Our target is MgrA, an HTH-type transcriptional regulator from Planctomycetia, and the chain shown may be only one domain of it. The binder is a nanobody, a single antibody domain that reaches its target mainly through three loops, CDR1, CDR2 and CDR3. Every structure here is a computer prediction, and binding is judged from those modelled interfaces, never measured. Residues are numbered straight along each chain.

Target sequence: MTVDDTISMRLRRAYLTMHRAAQAHFAEFGVTVDQYVLLSVLADAEGIIQTELSERMSSDANTIGAMLRLLEQKQLVRREASETDRRAQRVYLTTIGKRLQKKLVRHSSQIHQTLEAALTPRKKQTLMKGLEEITQALQ
Starting binder sequence: QVQLVESGGALVQPGGSLRLSCAASGFTFSDAIMRWYRQAPGKEREWVAGMTSFRDLTSYEDSVKGRFTISRDDARNTVYLQMNSLKPEDTAVYYCNVIDDDEYWGQGTQVTVSS

Folding the sequences together gives this model.
């Protein structure tokens, strides 16, 4: 078995290929793919605790903090101290952030359509289950 | 009805500069996404630069980074592309693109970089 035939290398290749395509796509809209993902997580879970946001994005606190500082400086997000734990910060989209996120979602369907077209529904279901099992096994 | 009109394309020597303008009518830039594309003869249209309409989140294609700058003037409802250190490979028709509720394209302006 070569290193190219390992599960880990196949995951790496598929992810990096998808990430490069998504990054090229969202660059045309003036944002990075990670900024798009962050805005989208916030649209789904307004007021999420900043540490939980890092977990949902599978990213470290420093990376998320730097991104939030930039987006807050651009008035796309805002942060407030949690009422129940004043050391925790809750993160929200601003009105302008919500409008930007909606535009980005409206124009993100091609990437999702390409992925959906690459796999039959059965293969997709099997892949999604396998990915979840890998994640659980390595936690 | 939204209309986009590009201007500023010209013949320029290598190393020169140009500023392209894209004037919009029929909407304001408050939350539109603004982009520039270009198409060289015999090639597919390619993305050059993009920005959100608010707070200038910007991005550039690698070959133009550091040479091109996208900007906007809300009072004139206009987006700009400042092009410095122009090279022959920058020769193309440049198109303005705006995403609001729908996507709009301008007719293009020709930039030619030749000695």
């Amino acid at each position: 078995m070569t290193v190219d035939d390992t599960i880990s290398m196949r995951l790496r290749r598929a992810y990096l290929t998808m990430h490069r395509a998504a990054q090229a796509h969202f660059a045309e809209f003036g944002v990075t793919v990670d900024q798009y993902v962050l805005l989208s997580v916030l649209a789904d879970a307004e007021g999420i605790i900043q540490t939980e946001l890092s977990e949902r994005m599978s990213s470290d606190a420093n990376t998320i903090g730097a991104m939030l500082r930039l987006l807050e400086q651009k008035q796309l997000v805002r942060r407030e101290a949690s009422e129940t734990d004043r050391r925790a910060q809750r993160v929200y989209l601003t009105t302008i952030g919500k409008r930007l996120q909606k535009k980005l979602v409206r124009h993100s369907s091609q990437i999702h359509q390409t992925l959906e077209a690459a796999l039959t529904p059965r293969k997709k279901q099997t892949l999604m289950k396998g990915l979840e099992e890998i994640t659980q096994a390595l936690q | 009805q939204v209309q986009l009109v590009e201007s500023g394309g010209a013949l320029v020597q290598p190393g020169g500069s140009l500023r392209l303008s894209c004037a919009a009518s029929g909407f304001t830039f408050s939350d539109a996404i603004m982009r520039w594309y270009r198409q060289a003869p015999g090639k597919e249209r390619e993305w050059v630069a993009g920005m959100t309409s608010f707070r200038d989140l910007t991005s550039y294609e690698d070959s133009v980074k550091g040479r091109f700058t996208i900007s906007r003037d809300d009072a004139r409802n206009t987006v700009y592309l400042q092009m410095n250190s122009l090279k022959p490979e920058d020769t193309a028709v440049y198109y303005c693109n705006v995403i609001d509720d729908d996507e709009y394209w301008g007719q293009g302006t020709q930039v030619t970089v030749s000695s």

In the starting model, the binder sits across helical residues of the target, from Ala27 to Phe29 and from Ile96 to Arg106, and touches nearby loops. In CDR1, the binder's Asp31 forms salt bridges with the target's Arg99 and Lys103, Ile33 packs against Phe29 and Lys103, and Arg35 pairs with Glu28. Framework residues Tyr37 and Trp47 also meet Glu28. CDR2 lies along Lys74, Gln75 and Leu76, with Phe54 against Ile96. In CDR3, Ile99 rests on Phe29 and His107, while Asp100 pairs with Lys103. This design is the first current lead.

The first mutant carries two CDR2 changes: methionine in place of Leu57, which packs on the target's Lys74 and Leu76, and tyrosine in place of Ser59, which touches Ala27 and Gly30 and hydrogen-bonds to the backbone of Ala27. Taken together, the two changes may well bind the target more tightly than the current lead, by prediction, so both are carried forward. Tyr59 now packs on Glu28, Phe29 and Gly30 and hydrogen-bonds to the backbone of Glu28, while Met57 keeps only Lys74. The larger aromatic surface of tyrosine probably helps, but this mutant cannot separate the two contributions.

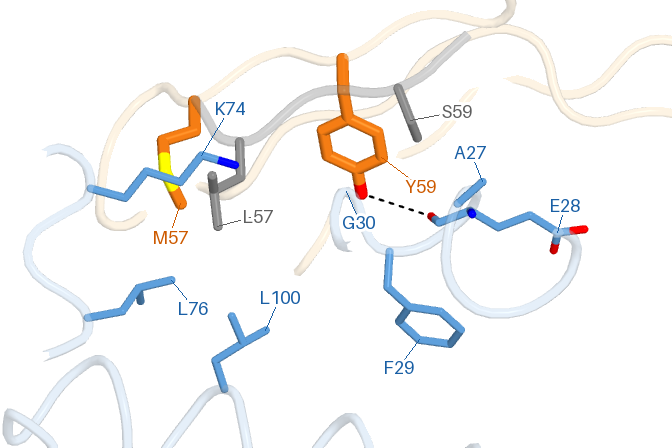
Methionine in place of Leu57 and tyrosine in place of Ser59, with the old side chains in gray, the new ones in orange, and target residues including Glu28, Phe29 and Lys74 in blue. In every panel, a dashed line is a polar contact in that particular model; the description keeps to bonds found in a majority of the models.

The next mutant has serine in place of Asp31 in CDR1. In the current lead, Asp31 packs on the target's Arg99, and holds Lys103 through both a salt bridge and a backbone hydrogen bond. Honestly, the mutant looks like a step backward in the predictions, and the lead stays. Only the backbone hydrogen bond survives. Serine has no charge to offer the positive Lys103, which likely explains the loss.

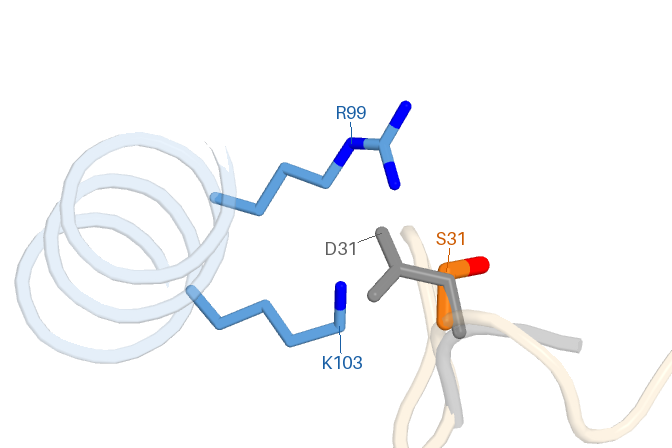
Serine in place of Asp31, near the target's Arg99 and Lys103.

Now two loops change at once: alanine in place of Ile33 in CDR1, which packs on the target's Lys103, and phenylalanine in place of Arg55 in CDR2, which packs on Gln75. With the current lead as the baseline, this pair is predicted to lower affinity sharply, and it is dropped. The model offers no trustworthy placement for either new residue. Alanine's much smaller side chain may leave a gap at position 33, but the two changes came together, so neither can be blamed alone.

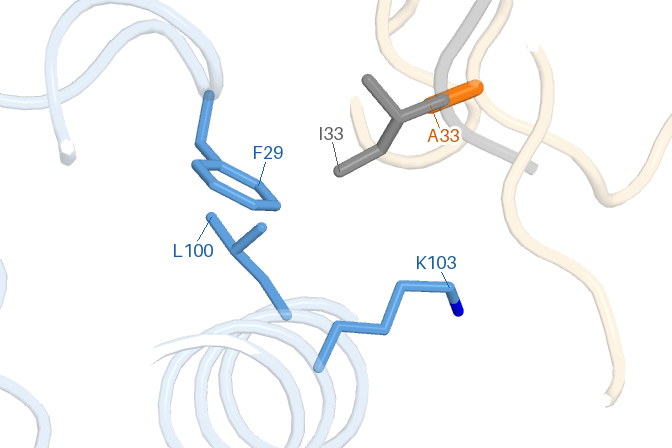
Alanine in place of Ile33, laid onto the earlier design's pose, with the target's Phe29, Leu100 and Lys103.

In CDR3, leucine goes in place of Ile99, which packs on the target's Phe29 and His107. Swapped into the current lead, the change is not predicted to alter binding noticeably, so the lead is kept. Leu99 packs on the same two residues. The two side chains are equally greasy and the same size, so this patch probably accepts either shape.

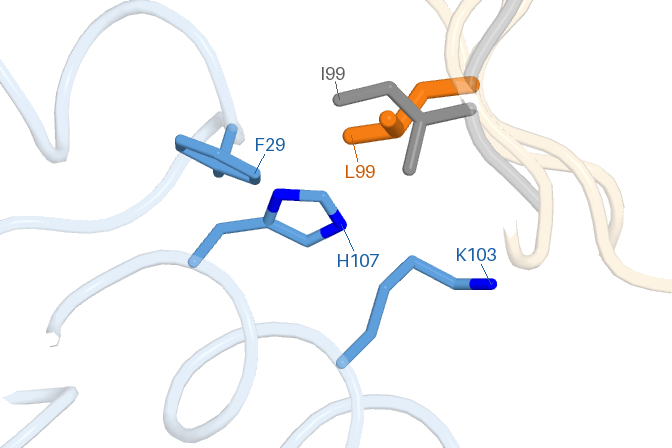
Leucine in place of Ile99, with the target's Phe29, Lys103 and His107.

Back in CDR2, leucine goes in place of Tyr59, which packs on the target's Glu28, Phe29 and Gly30 and hydrogen-bonds to the backbone of Glu28. Affinity for the target, relative to the current lead, is predicted to decrease, and the change is not kept. Leu59 moves its contacts to Ala27, Gly30, Val31 and Thr32. It has neither an aromatic ring nor a polar group, so it cannot replace tyrosine's hydrogen bond. Arg35 also loses its hydrogen bond to the Glu28 backbone.

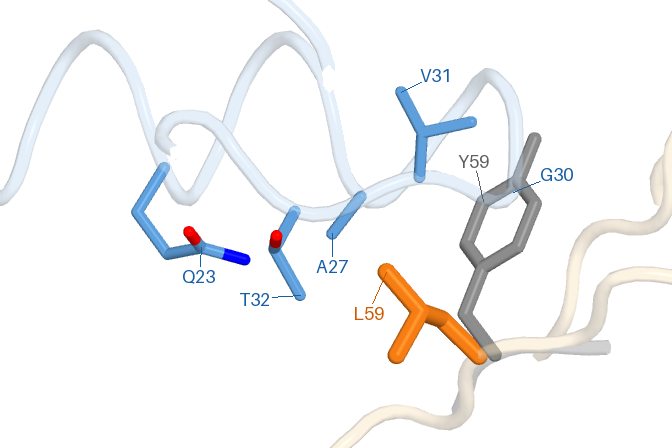
Leucine in place of Tyr59, with the old binder laid onto the new pose and target residues including Ala27, Gly30 and Val31.

Position 33 returns with glutamate in place of Ile33, whose contact in the current lead is packing on the target's Lys103. Taken alone, this change may well leave the binder holding the target far less tightly than the current lead, by prediction, and it is rejected. Glu33 has no reliable placement. An acid facing a lysine might sound attractive, but the likelier reading is that this spot wants a greasy side chain more than a charge.

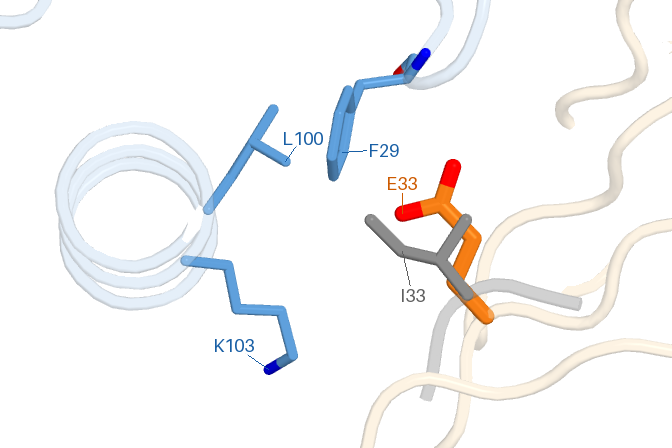
Glutamate in place of Ile33, laid onto the earlier design's pose, with the target's Phe29, Leu100 and Lys103.

Another double mutant puts tyrosine in place of Arg35 in CDR1, which hydrogen-bonds to the backbone of the target's Glu28, and glutamine in place of Asp101 in CDR3, whose backbone hydrogen-bonds to Arg106. Honestly, the mutant looks like a large step backward in the modelling, and the lead stands. Neither new residue is placed with confidence. Both changes remove a charge that could complement the target, Arg35 facing Glu28 and Asp101 facing Arg106, but their shares cannot be separated.

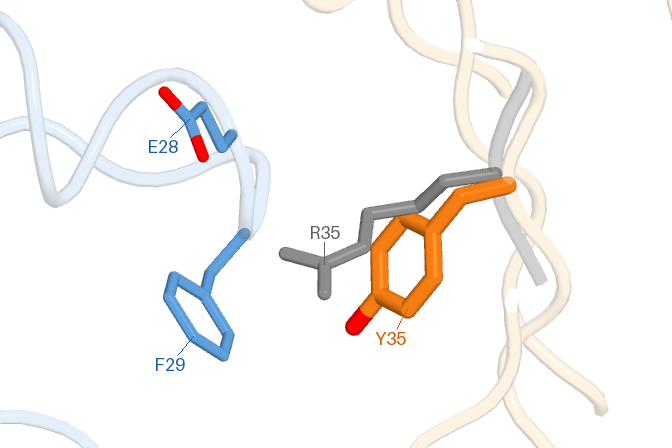
Tyrosine in place of Arg35, laid onto the earlier design's pose, with the target's Glu28 and Phe29.

Tryptophan now goes in place of Asp31, the CDR1 residue that holds the target's Lys103 and packs on Arg99. With the current lead as the baseline, the change is predicted to lower affinity severely, so it goes no further. Trp31 has no dependable position in the model. Like serine it lacks the negative charge, and its bulk may add to the trouble.

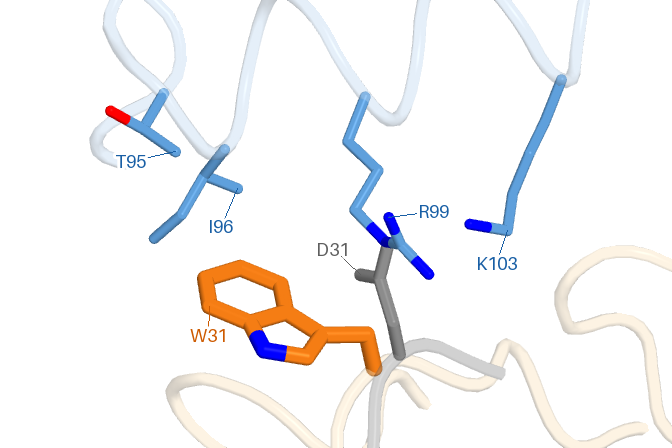
Tryptophan in place of Asp31, with the target's Thr95, Ile96, Arg99 and Lys103.

In CDR2, valine goes in place of Thr52, which makes no lasting contact with the target in the current lead. Swapped into that lead, the change is predicted to boost binding, and valine is carried forward. Yet Val52 only grazes the target's Phe29, and Arg55 gives up its packing on Gln75. The contacts don't account for the gain; a less polar side chain near Phe29 may suit the site slightly better.

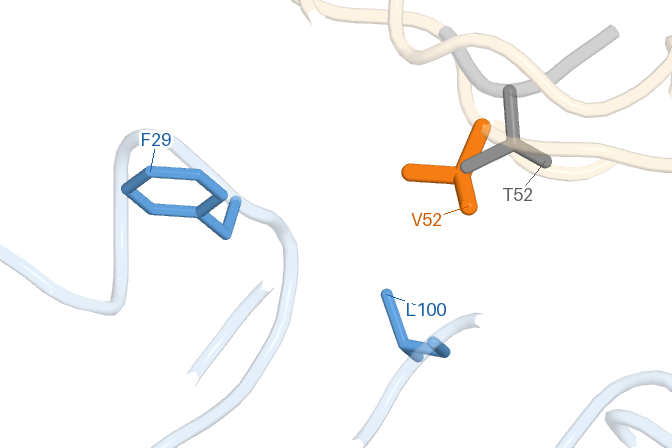
Valine in place of Thr52, with the target's Phe29 and Leu100.

Histidine is then tried in place of Tyr59, which still packs on the target's Glu28, Phe29 and Gly30 and hydrogen-bonds to the Glu28 backbone. Affinity, with the current lead as reference, is predicted to decrease, and tyrosine stays. His59 hydrogen-bonds to the backbones of Glu28 and Gly30, but no longer packs on Glu28. A polar ring is evidently not enough in the model; the smaller histidine probably covers less surface.

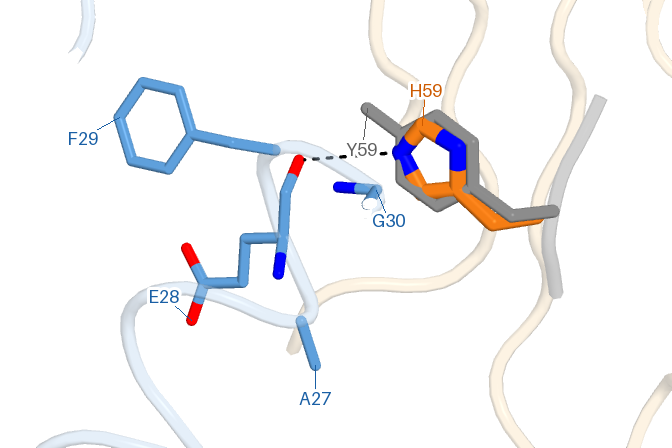
Histidine in place of Tyr59, with the target's Ala27, Glu28, Phe29 and Gly30.

In CDR3, serine goes in place of Asp100, which makes only glancing contact with the target's Lys103 and His107. Taken alone, this mutant may well bind the target as tightly as the current lead, by prediction, so the lead is unchanged. Ser100 still brushes Lys103. With so little contact at stake, losing the charge probably costs little.

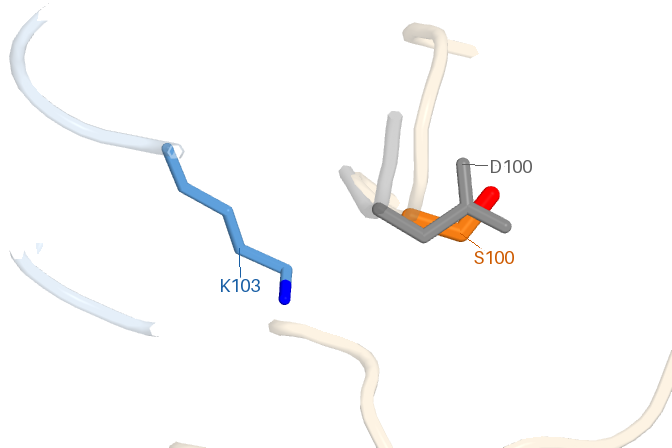
Serine in place of Asp100, with the target's Lys103.

Serine also goes in place of Tyr59, restoring the starting residue at the position that now covers the target's Glu28, Phe29 and Gly30. Honestly, the mutant looks like a step backward in the predictions, and it is set aside. Ser59 reaches only Ala27, even though Arg35 gains a salt bridge with Glu28. Serine is probably too small to cover the patch. This isolates something the first mutant could not: tyrosine itself is favored here.

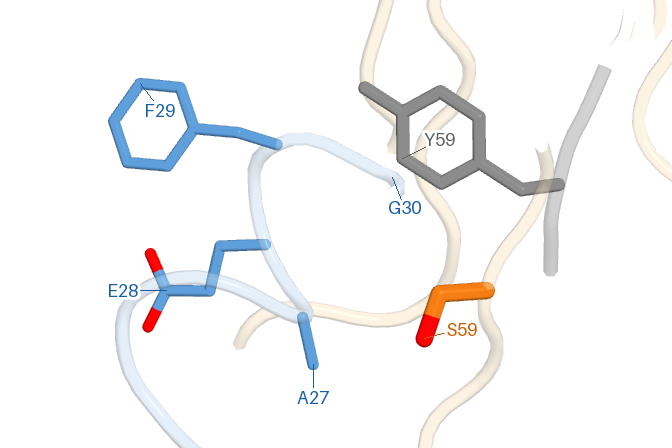
Serine in place of Tyr59, with the target's Ala27, Glu28, Phe29 and Gly30.

A gentler change at position 33 puts valine in place of Ile33, which packs on the target's Lys103. With the current lead as the baseline, the change is predicted to lower affinity, and isoleucine remains. Val33 still packs on Lys103, so the listed contacts don't explain the drop. Valine is one carbon smaller, and that lost greasy surface may matter.

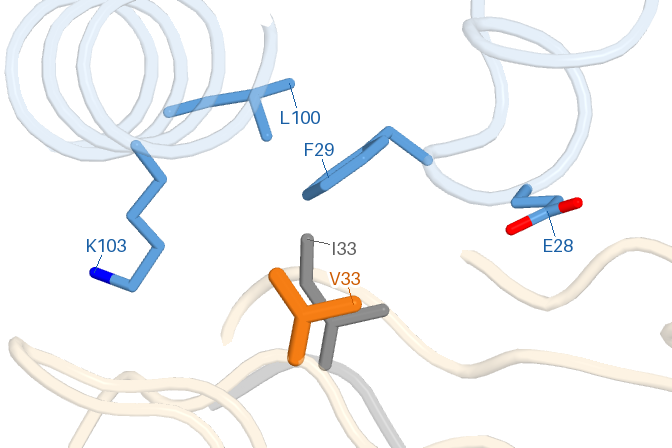
Valine in place of Ile33, with the target's Glu28, Phe29, Leu100 and Lys103.

Alanine goes in place of Arg55 in CDR2, which has no lasting target contact in the current lead. Swapped into that lead, the change is predicted to boost binding, and alanine is carried forward. Ala55 itself only skims the target's Ile96, but neighboring Phe54 shifts from Ile96 onto Arg99 and Leu100, and the Ser30 backbone hydrogen-bonds to Arg99. Removing a positive charge near the target's own basic residues may help.

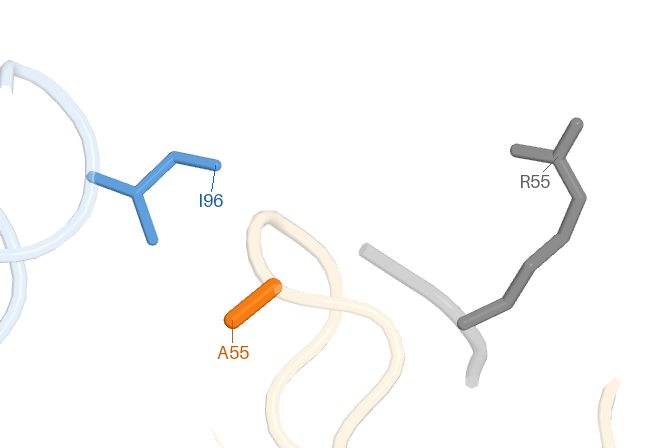
Alanine in place of Arg55, with the old binder laid onto the new pose and the target's Ile96.

Two changes arrive together: methionine in place of Tyr59, with its contacts to the target's Glu28, Phe29 and Gly30, and asparagine in place of Asp101 in CDR3, which holds Arg106 through packing, a salt bridge and a backbone hydrogen bond. Affinity, with the current lead as reference, is predicted to decrease, so neither is kept. Met59 packs on Phe29 and Gly30 without tyrosine's hydrogen bond, and Asn101 keeps only the backbone one. Losing the charge opposite Arg106 may contribute, but the pair cannot be untangled.

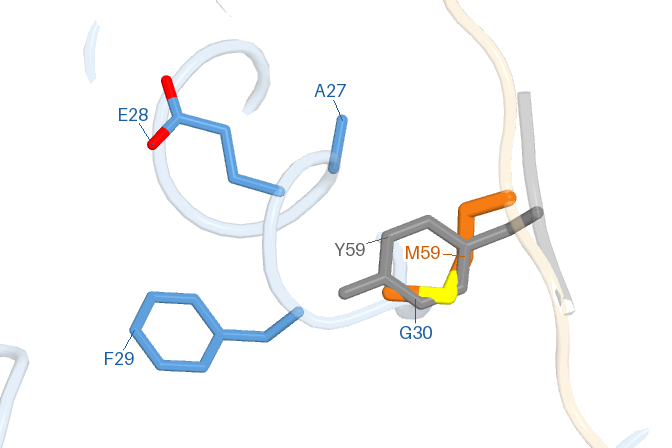
Methionine in place of Tyr59, with the target's Ala27, Glu28, Phe29 and Gly30.

Arginine goes in place of Asp102 in CDR3, which has no lasting target contact in the current lead. Taken alone, this mutant may well bind the target as tightly as the current lead, by prediction, and the lead is retained. Arg102 makes no steady contact either, though Asp101 loses its packing on Arg106. A side chain that touches so little probably has little influence, even with its charge reversed.

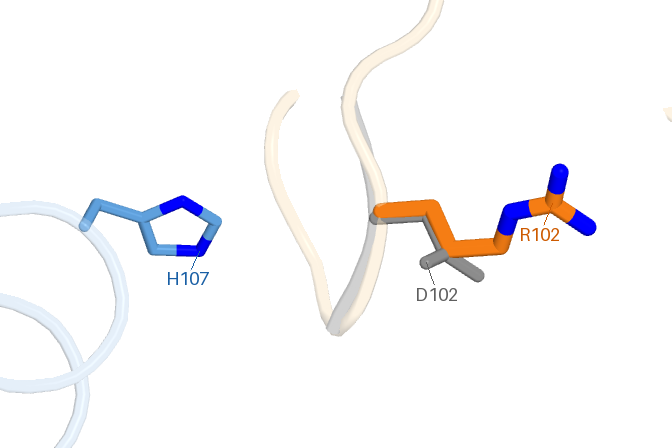
Arginine in place of Asp102, with the target's His107.

The overall best is therefore the lead with Val52, Ala55, Met57 and Tyr59, predicted to bind far better than the starting design.

Final binder sequence: QVQLVESGGALVQPGGSLRLSCAASGFTFSDAIMRWYRQAPGKEREWVAGMVSFADMTYYEDSVKGRFTISRDDARNTVYLQMNSLKPEDTAVYYCNVIDDDEYWGQGTQVTVSS

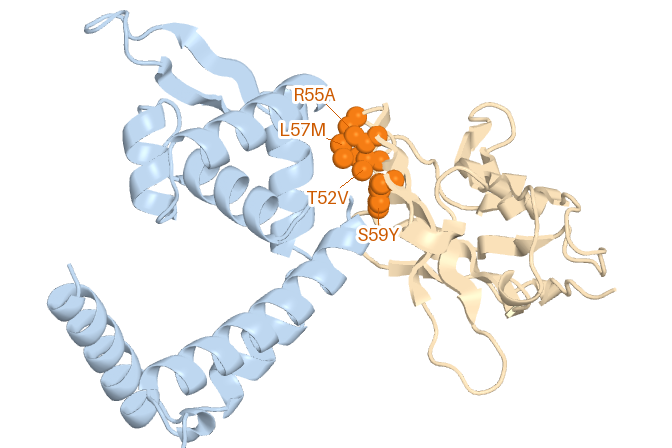
The whole final complex, with the target in pale blue, the binder in pale orange, and the side chains that differ from the start as orange spheres.

What does this target want from a binder? The predictions favor an aspartate at position 31, facing the target's Arg99 and Lys103; both uncharged replacements fare worse. At position 33 they favor isoleucine: even valine falls short, and glutamate does much worse. Position 59 wants tyrosine, whose ring covers Glu28 to Gly30 while its side chain hydrogen-bonds to the Glu28 backbone. Leucine, histidine and serine each lose ground there, as does methionine in a double mutant.

Position 99 needs a greasy, branched side chain against Phe29 and His107, and isoleucine and leucine serve equally well. Arg35 facing Glu28 and Asp101 facing Arg106 look worth keeping, though both were changed only in company. Met57 also arrived with a partner, so its own value remains open. Small or greasy residues suit positions 52 and 55, where valine and alanine are favored, while positions 100 and 102 tolerate change. Above all, avoid discarding charges that complement the target's, shrinking or charging position 33, and giving up the tyrosine at 59.